Reading mutations in an antibody Fv against ycf53

The target is the uncharacterized protein ycf53 from Cyanidium caldarium.

Target sequence: MNRIRFISLILNLDSCDSNIQEYSRLAYVHDLNKLMDENFVSLLLIILKLAKNSKRLQPTYHNVYLFNLLKSYALSEIDGYVLGHFSRGFVNTLMHYKNAQYETLESLLSANNFFEANKFTQQILLELAGEQSKQRNWMYFTDVHSINHQSVSDLNHLWELYSQGNFGFSIQKRIWISVNKNWKKFWKKIGWINSNSKWLKYPGEFMWAVNAPPGHLPLFNQLRGVYVLEFIFDYYL

Starting Fv, with heavy chain (HC) and light chain (LC) each numbered sequentially: VH: QVQLVQSGAEVKKPGASVKVSCETSGYTFTSYGISWVRQAPGHGLEWMGWITAYFGFTNYAQKLQGRVTMTTDTSTSTAYMELRSLRSDDTAVYYCARDTWLSYNDFDYWGQGTLVTVSS VL: DIQMTQSPSSVSASVGDRVTITCRASQGISSWLAWFQHKPGKAPKLLIYSASSLQSGVPSRFSGSGSGTDFTLTISSLQPEDFATYYCQQYLRYPLTFGQGTRLEIK

Here is the predicted structure of the unmutated complex.
Amino acid sequence: MNRIRFISLILNLDSCDSNIQEYSRLAYVHDLNKLMDENFVSLLLIILKLAKNSKRLQPTYHNVYLFNLLKSYALSEIDGYVLGHFSRGFVNTLMHYKNAQYETLESLLSANNFFEANKFTQQILLELAGEQSKQRNWMYFTDVHSINHQSVSDLNHLWELYSQGNFGFSIQKRIWISVNKNWKKFWKKIGWINSNSKWLKYPGEFMWAVNAPPGHLPLFNQLRGVYVLEFIFDYYL
Amino acid sequence: QVQLVQSGAEVKKPGASVKVSCETSGYTFTSYGISWVRQAPGHGLEWMGWITAYFGFTNYAQKLQGRVTMTTDTSTSTAYMELRSLRSDDTAVYYCARDTWLSYNDFDYWGQGTLVTVSS
Amino acid sequence: DIQMTQSPSSVSASVGDRVTITCRASQGISSWLAWFQHKPGKAPKLLIYSASSLQSGVPSRFSGSGSGTDFTLTISSLQPEDFATYYCQQYLRYPLTFGQGTRLEIK
């Protein structure tokens, strides 16, 4: 990979789509050390800041990954200054999400802290569902109707982007449809029940890493029935 | 206000069966599961298994697999645990406890306990 | 199955003493451990979850520490109402397993 190709990928100017093929190309990250020096890292960060200001940059699986990688190589005072312009988080800065809690969620996801990100996602959903759901610490099935559509979409986008397309309600919905909306097959395919159809023990038997089954996260309690998750799939995604 | 009220003490002979009830109140029964835990005299606590109230999914401790059946009746908000082929070492106090498989605090409310005595 | 071993099996202590109870898992359980207090004739009561998090309504004299295989419950200043048997419990995976218990007697 040469430096021009790297700039194309981080700016999403490549004609390739942002699918699994692009993720596989990023698997050569260890070879990128040969491209990285203090000046190139600084140049990339400045280009990202300028692209942000021109509103030309949209977050993708690739540029989220590459931005986090650049942060690990950043070594100069210029790098620190430019990174300060993304202090709300890369995706939050580019998408201008209105809910301040999404800054905290992005911070957890960017650090691969999927356990705390899942916990925080549950709190966001309870707060979006209204005061009664928040006080009860669980969502009664009619409370889901109070959730703002855009808030769920934004929440889902963060999960998709920071999991390289492995997690999020949208990924779960796709899998659910692929098994003809059969809930037991869905739970097995996303890894909420094991091969013996036994429910996993929260939190320790669930996987809190990007190598979990597709759709594994965020968790959603099914003990109270399928209505809330089904409503999210049908009406909010 | 959450309450779990269990059935009374029972005396059984070896080879018999026992069915303990756990009637719940003060919360939405179908929104939680029920775990069963027992304590033999002079021994510690032993988890037996759980059942979900909405779908009736179960998970039993391996040593009890084949001898235990857990059920619910949503119309009465009651959970049941049946233990078959009783042996003298099944003498214990049996507890039900409210269980949430996605919660950090699985056993937040407990029944008062039911003494089951197995003697020849 | 994950076996949980507690030490000591019993302890006698005076009001105001600091008491430490240990719990060892047969394999790594990260921090997925709870501590319960059990008094005769009563249901068990949750004290500590996630190895070190204090359950709501539990006095601050109770604390938990540890991760992996070795865990500790500490009562910093023993009170008369703390006479009980204490159990650790792992919740990494099913079956849920308890330690054999530690009986705390007040002198």

Every structure and binding effect described here is a computed prediction, and none has been measured.

Problem: After HC T100Q, does the binder hold the target more or less avidly?

Solution: Apparently neither; predicted binding looks unchanged. HC Thr100, in CDR-H3, only grazes target Arg224, whereas the longer glutamine hydrogen bonds to it. Neighbouring HC Trp101 also gains a hydrogen bond to the backbone of target Leu200. These additions bring no clear benefit, so the starting design remains the parent sequence.

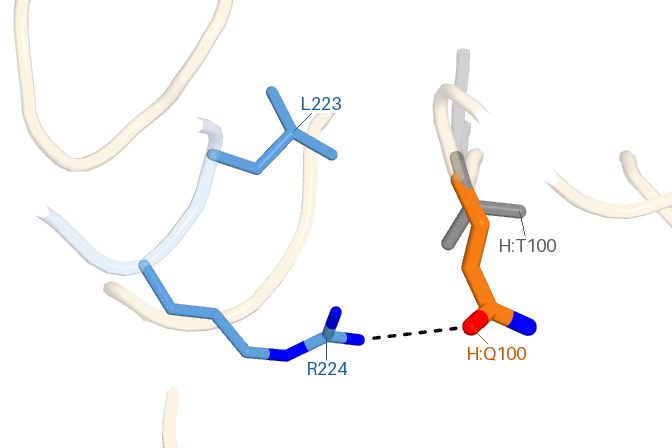
HC T100Q beside target Leu223 and Arg224, with the old side chain gray, the new one orange and target residues blue. Only one of the repeated predictions is pictured each time, with dashes for its possible hydrogen bonds; the text counts only contacts that most of the models share.

Problem: If we introduce HC D106W, should we expect the binder to improve?

Solution: No, expect a steep decline. HC Asp106, in CDR-H3, forms a salt bridge with target Lys201. Tryptophan removes the charge and adds bulk, either of which could be harmful. The mutant cannot be placed reliably on the target and is set aside.

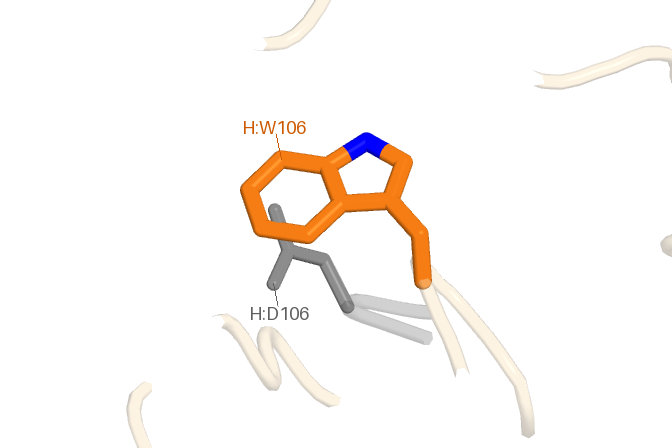
HC D106W, with the parent binder superimposed on the mutant's pose.

Problem: Should the LC Y94M mutant bind worse than the parent sequence?

Solution: Yes, it is predicted to bind far worse. LC Tyr94, in CDR-L3, rests against target Lys201 while its backbone hydrogen bonds to target Glu205. With methionine, the modelled binding arrangement becomes uncertain. A flexible chain may be a poor substitute for a flat ring against the lysine, and tyrosine stays.

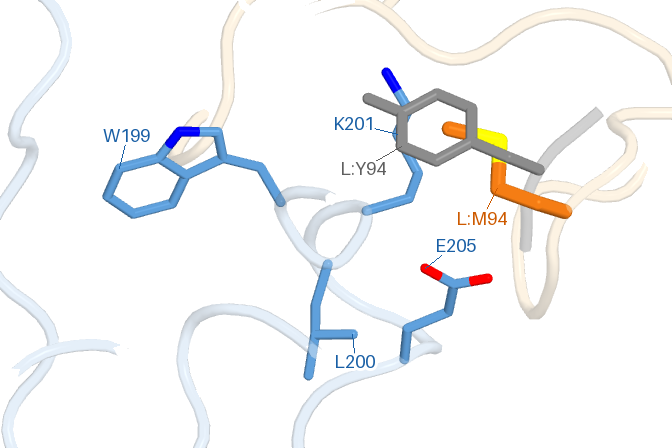
LC Y94M with target Trp199, Leu200, Lys201 and Glu205.

Problem: Is binding increased, decreased or unchanged by HC T100E?

Solution: Increased, according to the prediction. Where threonine hardly reaches target Arg224, glutamate forms a salt bridge with it and hydrogen bonds to target Asn221. HC Trp101 gains its bond to the target Leu200 backbone, while HC Phe55 loses contact with target Trp187. Similarly sized glutamine also produces that HC Trp101 bond without helping, so the negative charge is the likely advantage. This mutant becomes the parent sequence.

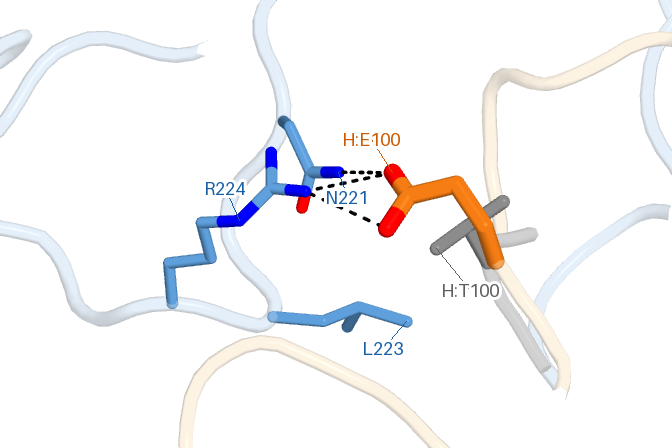
HC T100E with target Asn221, Leu223 and Arg224.

Problem: With HC S31W/T52A/W101F, does the Fv bind more or less tightly?

Solution: Neither, it seems; computed binding is about the same. In CDR-H1, HC Trp31 keeps serine's contact with target Trp138 and its backbone bond to Arg224, and also reaches target Tyr140. In CDR-H2, HC Ala52 touches target Leu223 as threonine does. HC Phe101 retains only Leu223 from tryptophan's broad patch of target contacts, and lacks the ring NH needed to bond to target Leu200. Gains and losses may cancel, but these mutations are not tested separately. None is kept.

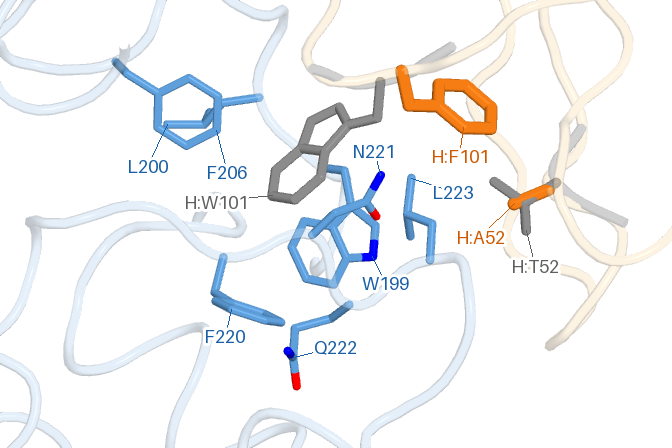
HC T52A/W101F near target Trp199, Leu200, Phe206, Asn221 and Leu223.

Problem: Would HC T52I/Y54K be expected to improve the binder?

Solution: No, a large decline is expected. In the parent's CDR-H2, HC Thr52 sits against target Leu223, and HC Tyr54 lies on target Arg224 and Gly225. The mutant has no trustworthy modelled position. Lysine might be repelled by the arginine, or isoleucine might crowd its neighbours, but neither can be blamed alone. The parent sequence stands.

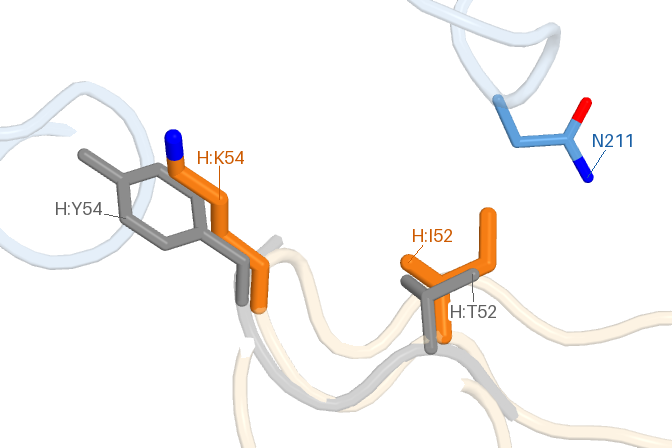
HC T52I/Y54K and target Asn211, with the parent binder superimposed on the mutant's pose.

Problem: Is HC T52S/F57D/Y104E likely to bind worse than the parent sequence?

Solution: No, it is predicted to bind far better. HC Ser52 preserves the contact with target Leu223. Also in CDR-H2, HC Asp57 gives up phenylalanine's contacts with target Trp187 and Leu223, but stays against target Trp199 and now hydrogen bonds to it. In CDR-H3, HC Glu104 trades tyrosine's contacts with target Tyr202 and Pro203 for a salt bridge with target Lys119. Meanwhile, HC Phe55 shifts from target Gly225 and Val226 to Trp187 and Trp199. The new polar pairings plausibly help, though the credit belongs to the set. All three mutations enter the parent sequence.

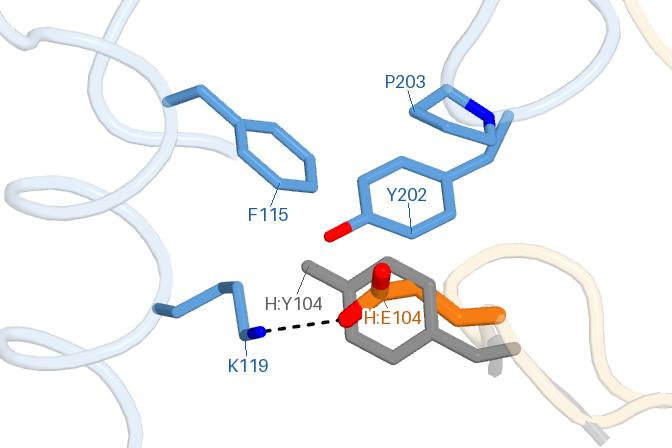
HC Y104E with target Phe115, Lys119, Tyr202 and Pro203.

Problem: How would you classify binding after HC E104W: increased, decreased or unchanged?

Solution: Decreased, in the model. Like glutamate, tryptophan touches target Phe115 and Lys119, and it adds target Pro203, but it cannot form the salt bridge. A few contacts elsewhere also slip, including HC Phe55 against target Trp199. Charge pairing appears more useful here than extra surface, and HC Glu104 stays.

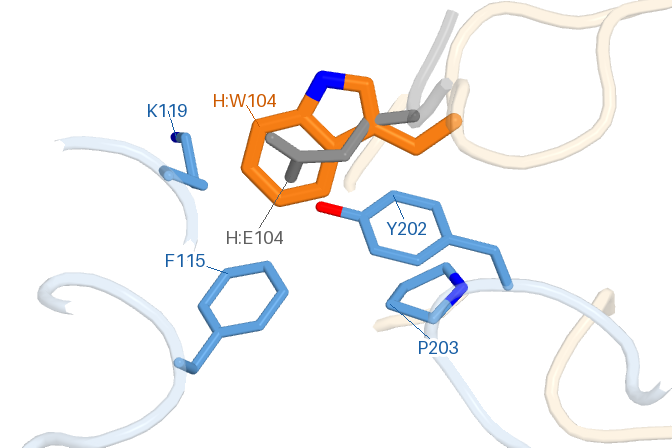
HC E104W with target Phe115, Lys119, Tyr202 and Pro203.

Problem: After LC L92Q, is the target bound more or less avidly?

Solution: Apparently neither; the prediction hardly moves. LC Leu92, in CDR-L3, touches target Gly204 and shares a backbone-to-backbone hydrogen bond with target Glu205. Glutamine keeps both and adds a bond to the glycine's backbone, which may only repay the cost of shedding water. The mutation is not carried forward.

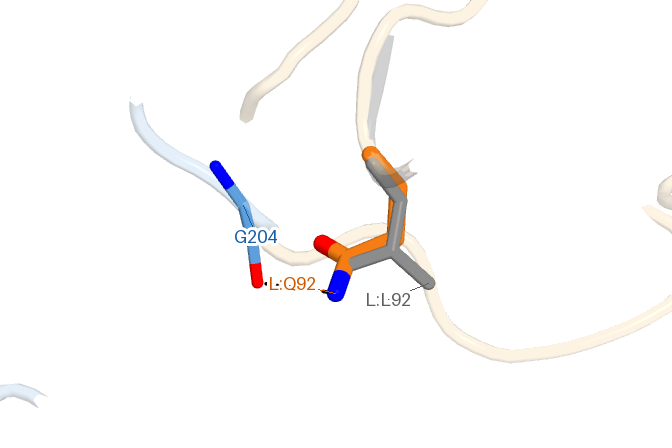
LC L92Q beside target Gly204.

Problem: If we make HC L102Y, should the binder improve?

Solution: No, expect weaker binding. HC Leu102, in CDR-H3, nestles among target Tyr202, Phe206, Leu219, Phe220 and Asn221. Tyrosine meets the same residues, but HC Phe55 exchanges target Trp199 and Leu223 for Gln222, and HC Glu100 loses packing against target Arg224. The larger, more polar side chain may fit this mostly hydrophobic patch poorly and nudge the loops. Leucine is retained.

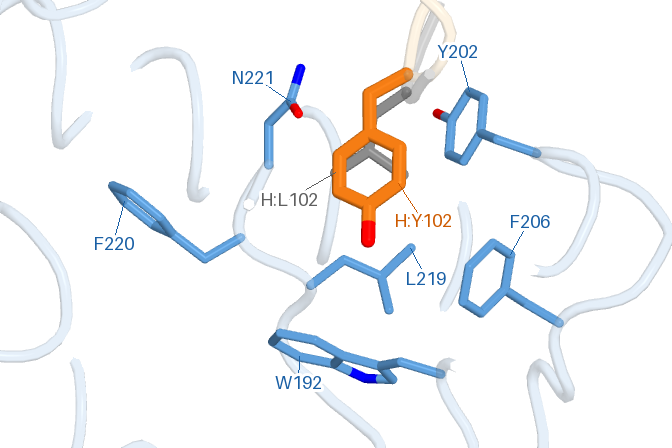
HC L102Y among target Trp192, Tyr202, Phe206, Leu219, Phe220 and Asn221.

Problem: Should LC L92N bind worse than the parent sequence?

Solution: No, it is predicted to bind slightly better. Asparagine keeps the backbone bond with target Glu205 and drops leucine's contact with target Gly204. The backbone bond from LC Tyr94 to target Glu205, which comes and goes between models, reappears. It also does so with LC L92Q, so the contacts do not explain this small gain. LC L92N joins the parent sequence.

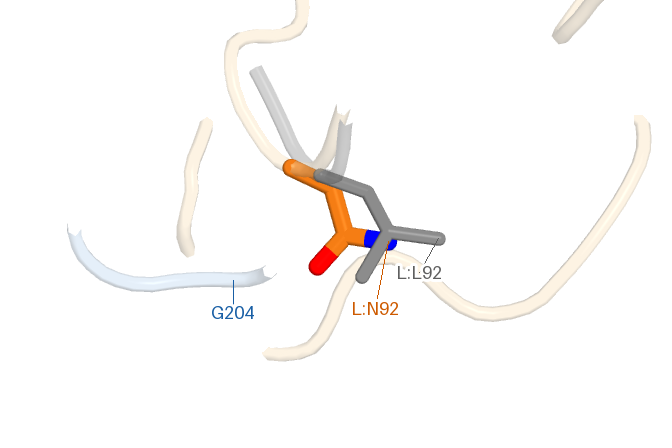
LC L92N beside target Gly204.

Problem: Does HC S31V leave binding increased, decreased or unchanged?

Solution: Essentially unchanged, as computed. Both serine and valine lie against target Trp138 and Arg224. The hydrogen bond to that arginine comes from the binder's backbone, which probably explains the tolerance for different side chains. Serine stays.

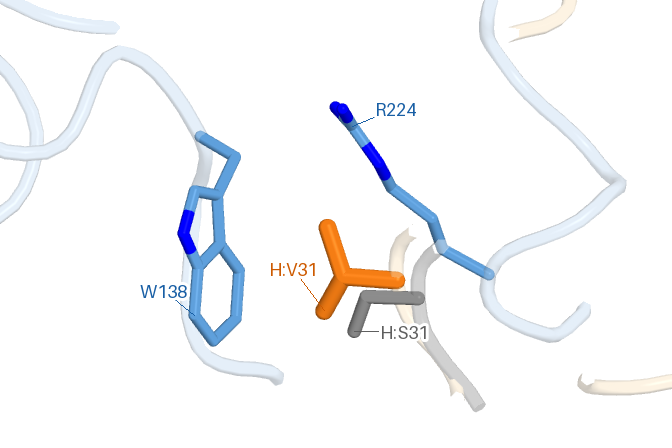
HC S31V with target Trp138 and Arg224.

Problem: Following HC S103M, does the Fv bind more or less strongly?

Solution: Neither, judging by the prediction. HC Ser103, in CDR-H3, only skims target Tyr202, and methionine merely brushes target Asn137 and Tyr202. Adjacent HC Glu104 gains contacts with target Tyr202 and Pro203 to no evident effect. The mutated side chain seems peripheral, and the parent sequence is kept.

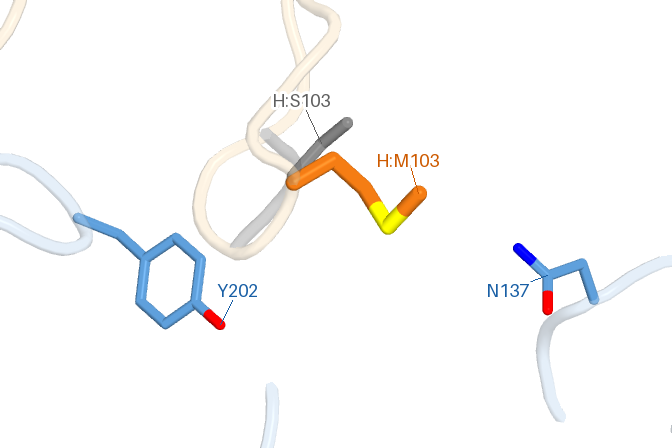
HC S103M with target Asn137 and Tyr202.

Problem: Should we expect an improvement from LC Y94W?

Solution: No, expect no meaningful change. Tryptophan preserves tyrosine's contact with target Lys201 and its backbone bond to target Glu205, adding a hydrogen bond to the backbone of target Trp199. Given methionine's poor showing in an earlier parent, an aromatic ring is probably what matters. Tyrosine remains.

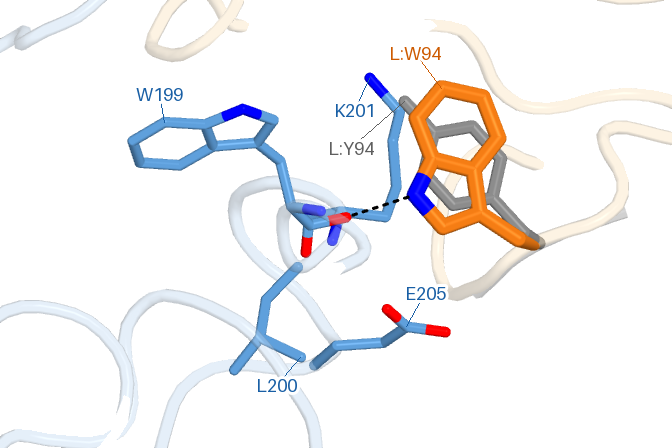
LC Y94W with target Trp199, Leu200, Lys201 and Glu205.

The best design of the series carries HC T52S/F57D/T100E/Y104E and LC L92N. It is predicted to bind far better than the starting Fv, with a confidently modelled interface.

Final sequence: VH: QVQLVQSGAEVKKPGASVKVSCETSGYTFTSYGISWVRQAPGHGLEWMGWISAYFGDTNYAQKLQGRVTMTTDTSTSTAYMELRSLRSDDTAVYYCARDEWLSENDFDYWGQGTLVTVSS VL: DIQMTQSPSSVSASVGDRVTITCRASQGISSWLAWFQHKPGKAPKLLIYSASSLQSGVPSRFSGSGSGTDFTLTISSLQPEDFATYYCQQYNRYPLTFGQGTRLEIK

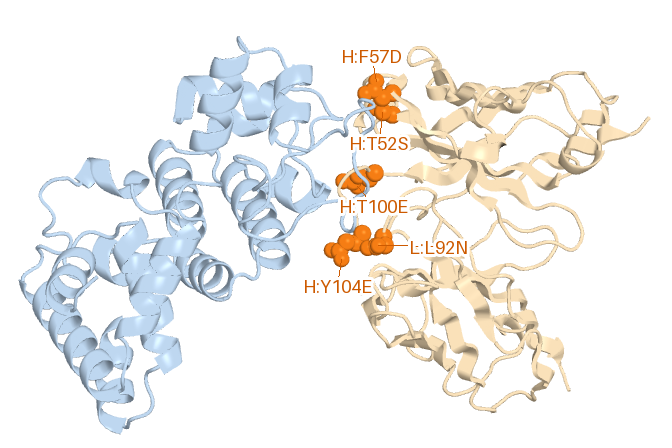
The final complex, with the target pale blue, the binder pale orange and side chains that differ from the start as orange spheres.

For this target, the predictions favor acidic side chains facing its basic residues: HC Glu100 with target Arg224, HC Glu104 with target Lys119, and HC Asp106 with target Lys201. Alongside these, HC Trp101 and HC Leu102 cover a largely hydrophobic target surface that includes Trp199, Phe206 and Leu223. HC Tyr54 and HC Phe55 add aromatic packing, while HC Ser52 and HC Asp57 are supported only in combination with HC Glu104. On the light chain, the models favor an aromatic ring at position 94 and, slightly, asparagine at 92. HC positions 31 and 103 tolerate the substitutions tried.

The predictions argue against replacing the acids at HC 104 or 106 with tryptophan, enlarging HC Leu102 to tyrosine, placing methionine at LC 94, or introducing HC T52I/Y54K. An extra neutral hydrogen bond often changes little in these models, so complementary charge and side chains that fit are the better guides.